Designing a minibinder against an Ohtaekwangia koreensis response regulator receiver domain

The target is a response regulator receiver domain-containing protein from Ohtaekwangia koreensis.

Target sequence: MNQSTRHSFGNKLNEYSLHTRPMDHKKKILIADDDEDVLLLLRKILHDNGFEVQCLRNANTIVDGMSEWPDLFILNKEMAVIDGIAICKYPKLHKVASNIPIVMISGVDCQQKAKAAGVDCFIEKPLDTTKLLEAINHCLFVPH

Starting minibinder: MKTIKEQLIAWANSDDPEAHDLLIDQHKKLKDDPAYFYVHMVAYAILDQRGQDEAVERIKEAN

Predicted complex (target, then binder):
Amino acid sequence: MNQSTRHSFGNKLNEYSLHTRPMDHKKKILIADDDEDVLLLLRKILHDNGFEVQCLRNANTIVDGMSEWPDLFILNKEMAVIDGIAICKYPKLHKVASNIPIVMISGVDCQQKAKAAGVDCFIEKPLDTTKLLEAINHCLFVPH
Amino acid sequence: MKTIKEQLIAWANSDDPEAHDLLIDQHKKLKDDPAYFYVHMVAYAILDQRGQDEAVERIKEAN
């Protein structure tokens, strides 16, 4: 199959990361989810695509903080103690974090409610790697 | 003995207005430090979900 007509975005994303980004700085993505299997999967996908990833576990131990602001949040809506929509309201109050895009992942369609709360892109589970990477690249590299 | 992060979460789960005063005082000190940002996201969400409208408005005003 000739990949030239499909725009090999996944592979070209790696090349674009090497050519268009500062050599000493990767985009940083913070993922908040209390499902360890999802965190492991997302970390591998994003790391393989040239992103720096930090995973933050929910509620019971909030031990990992970022030493720097992320360039993008990925927030799971369905967390055991707290609703991801409630979580995303706080960054929108902050002068720095309000400019950081939020991608929300959910097992149910709540896109309208998520948009009203300030979520920039909504992805319904089950996760599609291509759709996830498209949303991330849209949020990071397309002017808003 | 609780860490600062554990204490912030405990205060968000309290109905005691003095606990909310302590939470908001720490928020003002730590809100711009990325190492504490996620715990403040969680604390805010807890207050919002619990209908603690006065505490929520105080955090909005402190930002």

All structures here are models, so every effect on binding is computed rather than measured.

The first mutant, D48Q+Q49M, is predicted to bind about as well as the starting design. Binder Asp48 trades its salt bridge with target Lys89 for a hydrogen bond to the backbone of Ala86. Met49 cannot make the hydrogen bonds that Gln49 offers the target's Val81 and Asp83 backbone, and instead lies against Ile82 and Asp83. The starting design remains the incumbent, the best so far.

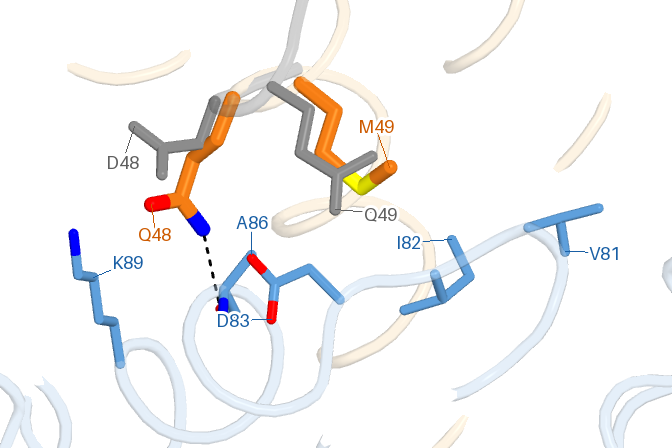
D48Q+Q49M near target Val81, Asp83, Ala86 and Lys89, with old side chains in gray, new ones in orange and target residues in blue. Only one of the repeated predictions is pictured each time, with dashes for its possible hydrogen bonds; only those that persist from model to model count as bonds in the text.

With D48Q+I59R, predicted binding is much weaker. Gln48 now only grazes the target, and Arg59 makes no lasting contact where the binder's isoleucine rested against target Tyr90. Since the previous mutant tolerates D48Q, the lost hydrophobic contact is the likelier cause, though neither substitution is tested alone.

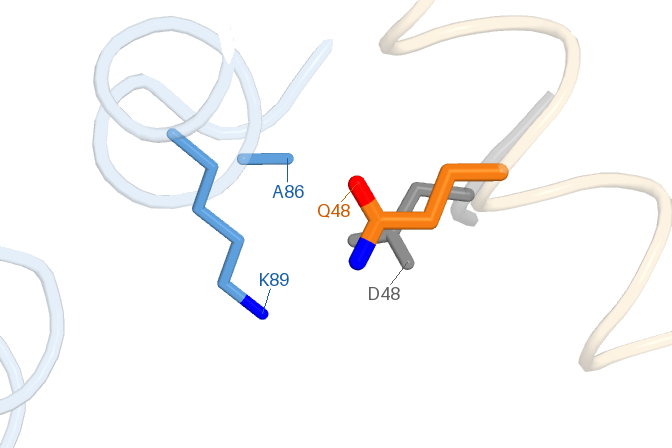
D48Q beside target Ala86 and Lys89.

P34I+A35D is predicted to bind better. Both positions lie at the start of the binder's third helix. Ile34 keeps proline's contacts with target Met66, Glu68 and Trp69 and adds Ser67, while Asp35 loses alanine's backbone hydrogen bond to Met66. A fuller fit against this target loop may explain the gain, and the pair is carried forward in the new incumbent.

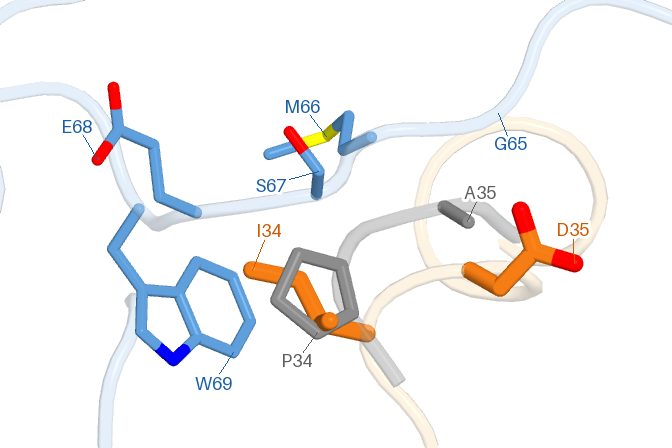
P34I+A35D along target Gly65 through Trp69.

A45E makes predicted binding far weaker. Binder Ala45, further along the same helix, fits against target Ile82, Ala86 and Ile87, and with glutamate the model finds no reliable binding position. This greasy patch probably has neither room for the longer side chain nor a partner for its charge.

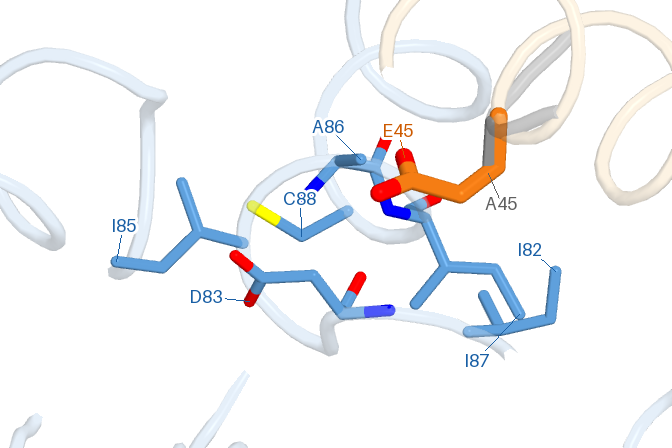
A45E laid onto the earlier design's pose, near target Ile82, Ala86 and Ile87.

F37S+D48N is predicted to bind much worse. Binder Phe37 nestles among target Met66, Trp69, Phe73, Tyr90, Pro91, His94 and Ala97, a pocket that serine would leave mostly empty. Asn48 also lacks the charge to pair with target Lys89. The mutant has no dependable placement, and the two effects cannot be separated.

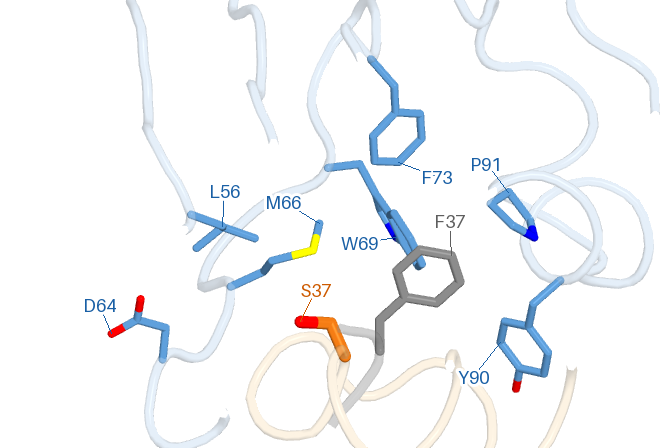
F37S laid onto the earlier design's pose, among target Met66, Trp69, Phe73, Tyr90 and Pro91.

For Y38P+M41K, predicted binding is far weaker. Binder Tyr38 touches target Ala32 and Leu56, and Met41 reaches Leu75, Ile87, Tyr90 and Pro91. The mutant's docking is uncertain. Proline could distort the helix and lysine would bring a charge into a hydrophobic site, so either may be responsible.

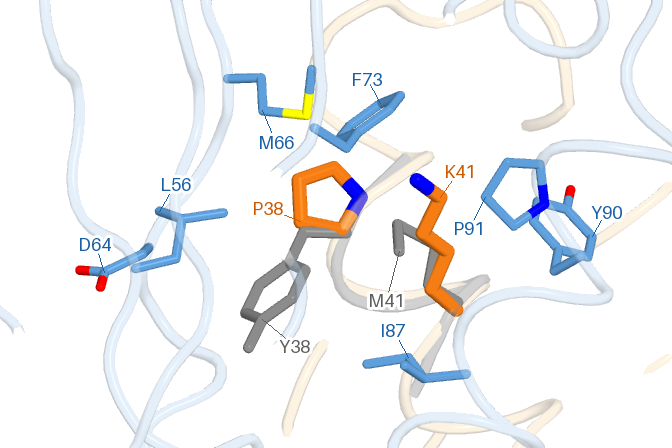
Y38P+M41K laid onto the earlier design's pose, near target Leu56, Ile87, Tyr90 and Pro91.

The mutant D35Y+F37Y is predicted to bind much worse. Binder Tyr35 gains contact with target Gly65 and restores the backbone hydrogen bond to Met66, but Tyr37 loses phenylalanine's contacts with Phe73 and Pro91. The added hydroxyl may keep the ring from seating fully, although Tyr35 could share the blame.

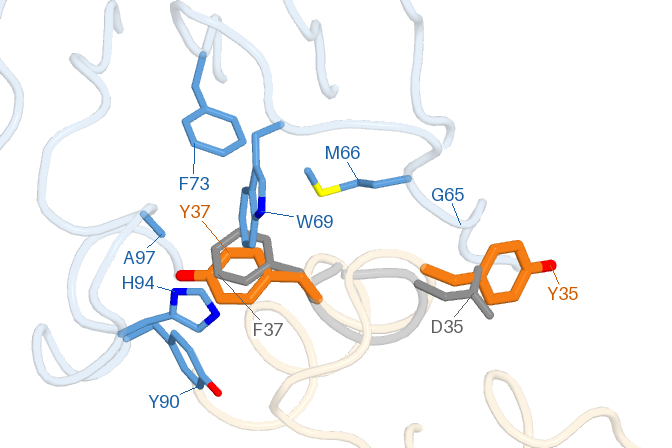
D35Y+F37Y with target Gly65, Met66, Trp69, Phe73 and Tyr90.

I34V leaves predicted binding essentially unchanged. Valine keeps target Met66, Glu68 and Trp69 and gives up Ser67, while binder Asp32 picks up a hydrogen bond to target His94. Either branched hydrophobic side chain seems to serve, and the incumbent keeps Ile34.

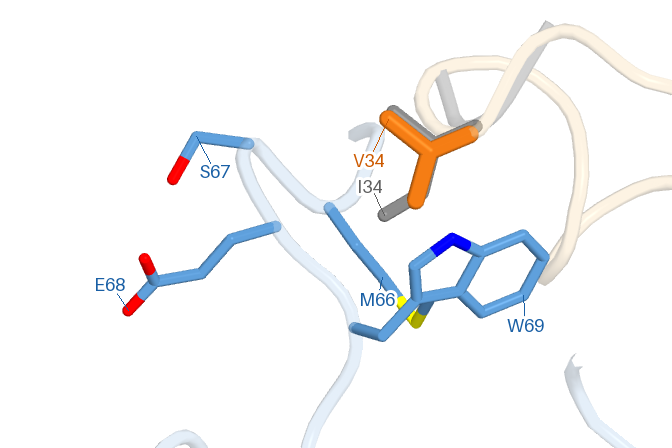
I34V against target Met66, Ser67, Glu68 and Trp69.

With Y38N, predicted binding is stronger. In place of tyrosine's contacts with target Ala32 and Leu56, asparagine hydrogen bonds to the backbone of Asp64 and touches Met66. A short amide appears to suit this loop's backbone better than a bulky ring suits the neighboring strands. Asn38 joins the incumbent.

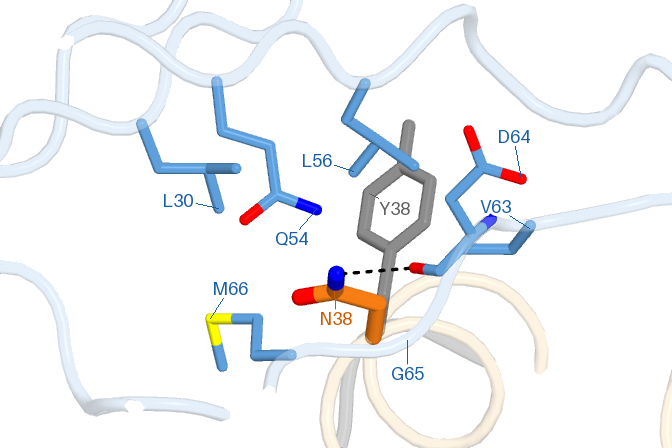
Y38N near target Leu56, Asp64 and Met66.

D35N+A45L is predicted to bind far worse. Binder position 35 only brushes the target with either side chain. Leu45 keeps target Ile82 or Ile87 close on either hand but loses alanine's contact with Ala86, and binder His27 loses its hydrogen bond to target Tyr90. Together with A45E, this suggests that larger residues wedge the helix away, though leucine is not tested alone.

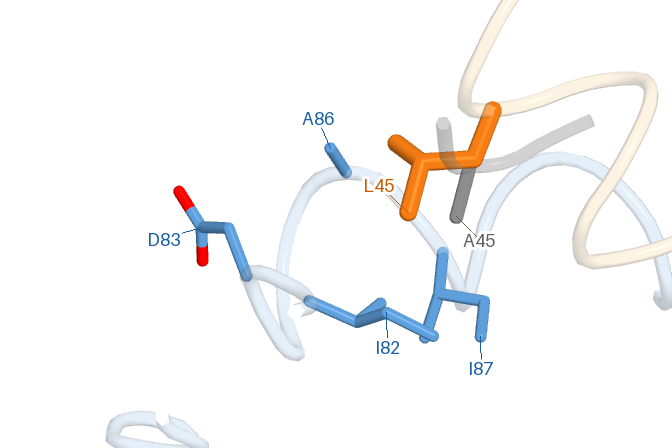
A45L beside target Ile82, Ala86 and Ile87.

Predicted binding is much weaker for F37M. The model cannot settle on a complex once methionine replaces the binder's ring. Hydrophobicity alone is evidently insufficient, and the pocket around target Trp69, Phe73 and Tyr90 probably needs phenylalanine's flat, rigid shape.

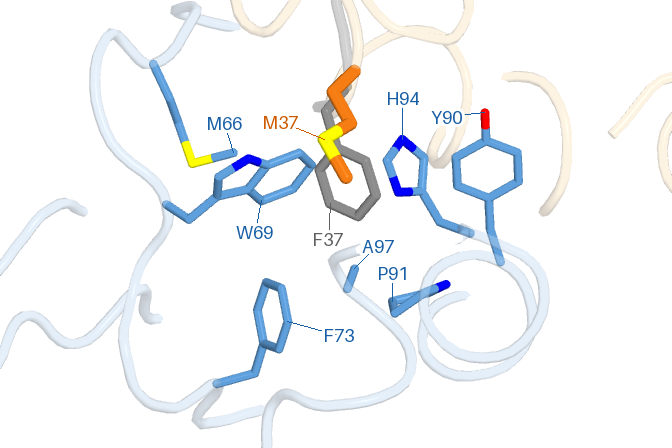
F37M laid onto the earlier design's pose, among target Trp69, Phe73, Tyr90 and Pro91.

F37W+V39L is also predicted to bind much worse. The incumbent's Phe37 fills its pocket and its Val39 touches target Val63, but enlarging both leaves no trustworthy binding arrangement. Tryptophan may be too big, although a cost from Leu39 cannot be excluded.

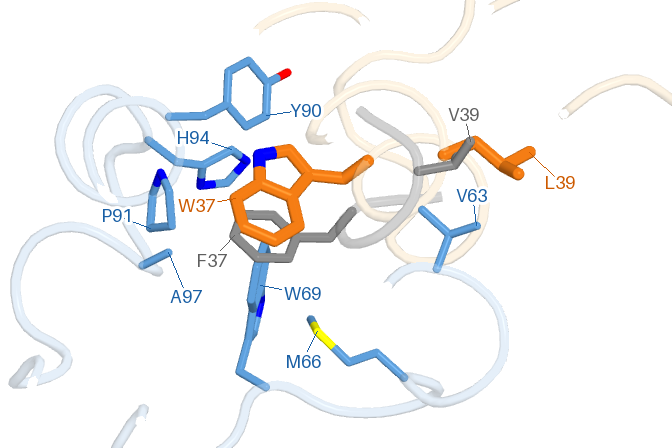
F37W+V39L with target Val63, Met66, Trp69 and Tyr90.

For K31R+M41F, predicted binding is far weaker. Arg31, in a binder loop, keeps the backbone hydrogen bond to target His94 but puts its positive charge near Lys95. Phe41 retains methionine's contacts and adds target Leu30, Leu56, Phe73 and Leu75, while binder Ala45 loses touch with target Ala86. Charge repulsion or crowding by the ring may outweigh the extra contacts.

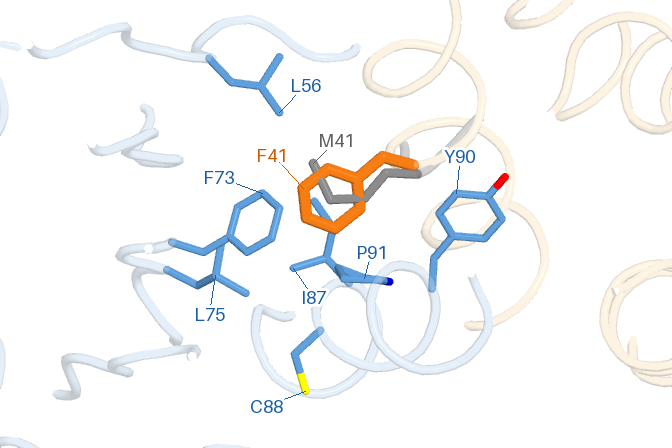
M41F among target Leu56, Phe73, Leu75, Ile87, Tyr90 and Pro91.

K5L+I34M is predicted to bind much worse. In the binder's first helix, Leu5 meets target Ala59 and Ile62, where lysine only skimmed Val63 through Gly65. Met34 loses target Ser67, and binder Asn38 loses its hold on target Asp64 and Met66. Valine sheds Ser67 without penalty, so the disturbance at Asn38 is the better suspect, whichever substitution causes it.

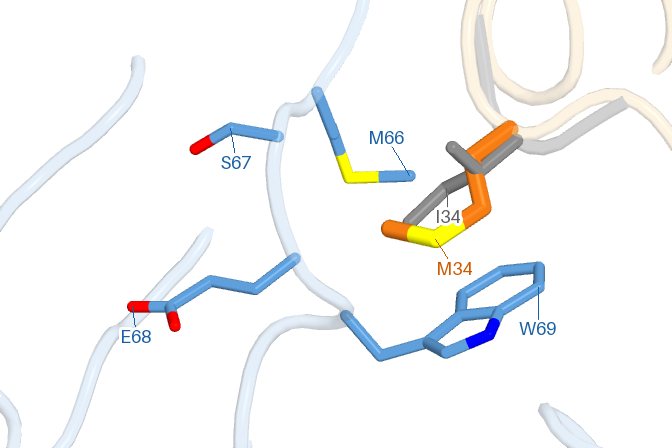
I34M against target Met66, Ser67, Glu68 and Trp69.

I34P, a return to the starting residue, is predicted to bind worse. Proline keeps target Met66 and Trp69 but loses Ser67 and Glu68, and a regained backbone hydrogen bond from binder Asp35 to target Met66 does not compensate. This single substitution supports the idea that Ile34 contributes to the earlier gain from P34I+A35D.

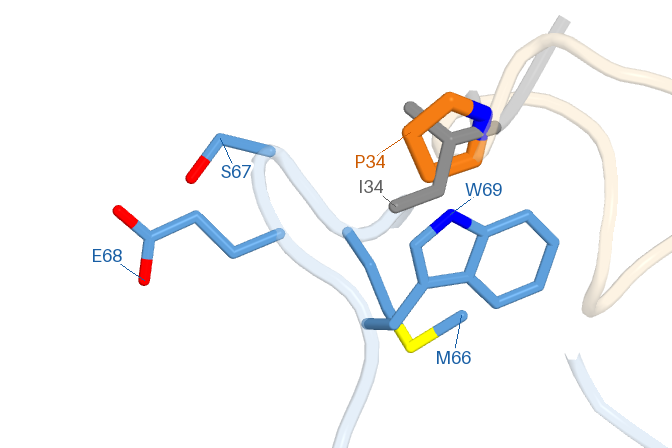
I34P beside target Met66, Ser67, Glu68 and Trp69.

With M41Q, predicted binding is much weaker. Glutamine is close to methionine in size, yet the binder no longer finds a convincing position. Burying a polar amide against target Ile87, Tyr90 and Pro91 is probably too costly.

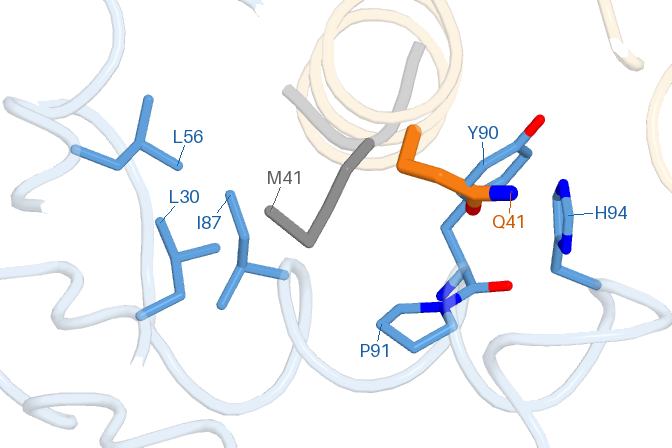
M41Q laid onto the earlier design's pose, near target Ile87, Tyr90 and Pro91.

I46K is predicted to bind far worse. Binder Ile46 touches only target Ile82, but with lysine the modeled complex becomes unreliable. That modest contact hardly explains so large an effect, and isoleucine may also help hold the binder's helices together.

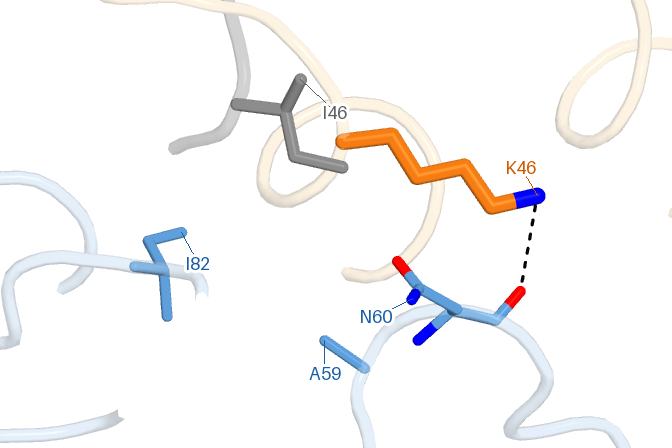
I46K near target Ala59, Asn60 and Ile82.

V42F+N63L is predicted to bind better. Binder Val42 touches target Ala59, Val63 and Ile82, whereas phenylalanine keeps Ile82 and reaches Leu56, Ile62 and Ile87. At the binder's C-terminus, Leu63 settles against target Tyr90 and Leu93, which asparagine scarcely reached. Both plausibly bury more hydrophobic surface, so the credit is shared, and both enter the incumbent.

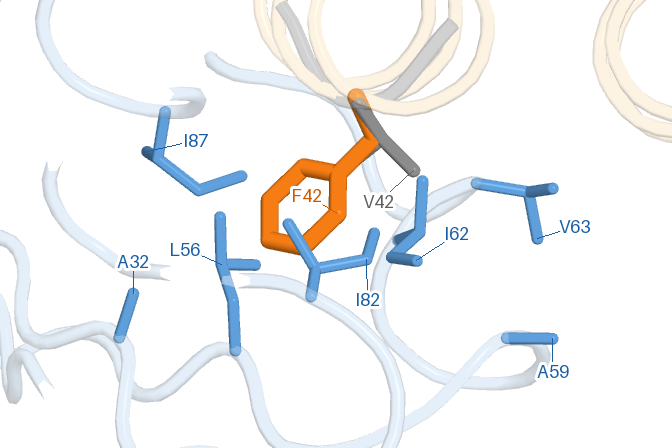
V42F among target Leu56, Ile62, Ile82 and Ile87.

Predicted binding is much weaker with F42T+Y44W. Of phenylalanine's partners on the target, Thr42 retains only Ile82. Trp44 keeps tyrosine's contacts with target Lys89, Tyr90 and Leu93, but binder Ile59 loses touch with target Tyr90. The vacated space at 42 is a likely cause, and the larger ring at 44 may also displace its neighbors.

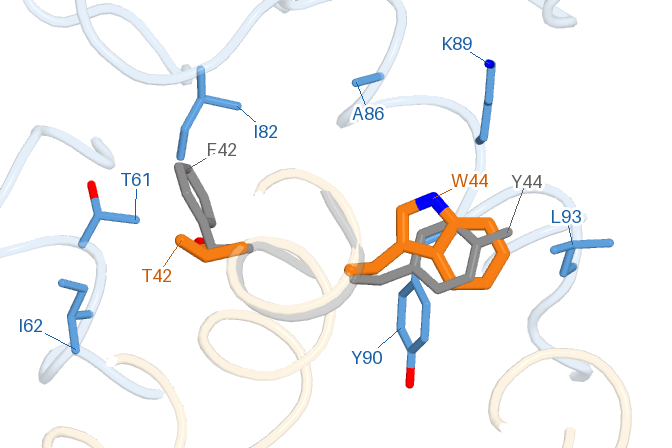
F42T+Y44W with target Ile62, Ile82, Lys89, Tyr90 and Leu93.

The best design overall carries P34I+A35D+Y38N+V42F+N63L. It is predicted to bind far better than the starting design, with a confidently modeled interface.

Final minibinder: MKTIKEQLIAWANSDDPEAHDLLIDQHKKLKDDIDYFNVHMFAYAILDQRGQDEAVERIKEAL

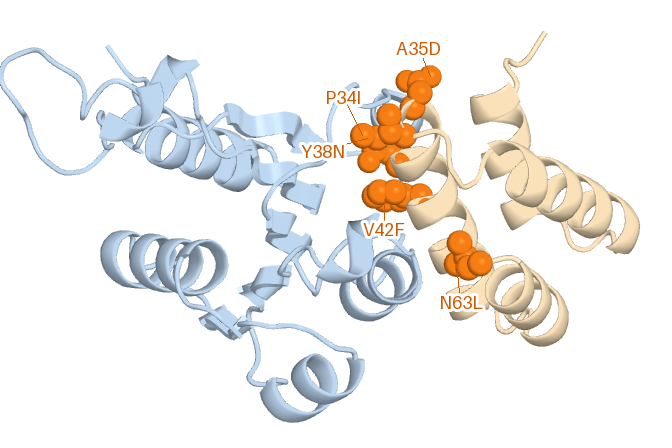
The whole final complex, with the target in pale blue, the binder in pale orange and side chains that differ from the start as orange spheres.

The predictions favor a binder whose third helix presents closely fitted hydrophobic side chains. Binder position 37 wants phenylalanine for the pocket around target Trp69, Phe73 and Tyr90. Position 41 wants methionine against target Ile87 and Pro91, position 45 a small alanine against Ala86 and Ile87, and position 46 isoleucine beside Ile82. Along the target loop from Asp64 to Trp69, the models favor isoleucine or valine at binder position 34 and asparagine at 38 to hydrogen bond with the backbone.

Phenylalanine at binder position 42 and leucine at 63 are favored as a pair, with the binder's Tyr44 and Ile59 helping to cover target Tyr90. The polar contacts of binder Asp48 and Gln49 look more negotiable. The predictions argue against replacing Phe37, putting polar or charged groups at 41, 45 or 46, and enlarging Ala45. They also warn that a side chain touching more of the target does not always come with stronger predicted binding.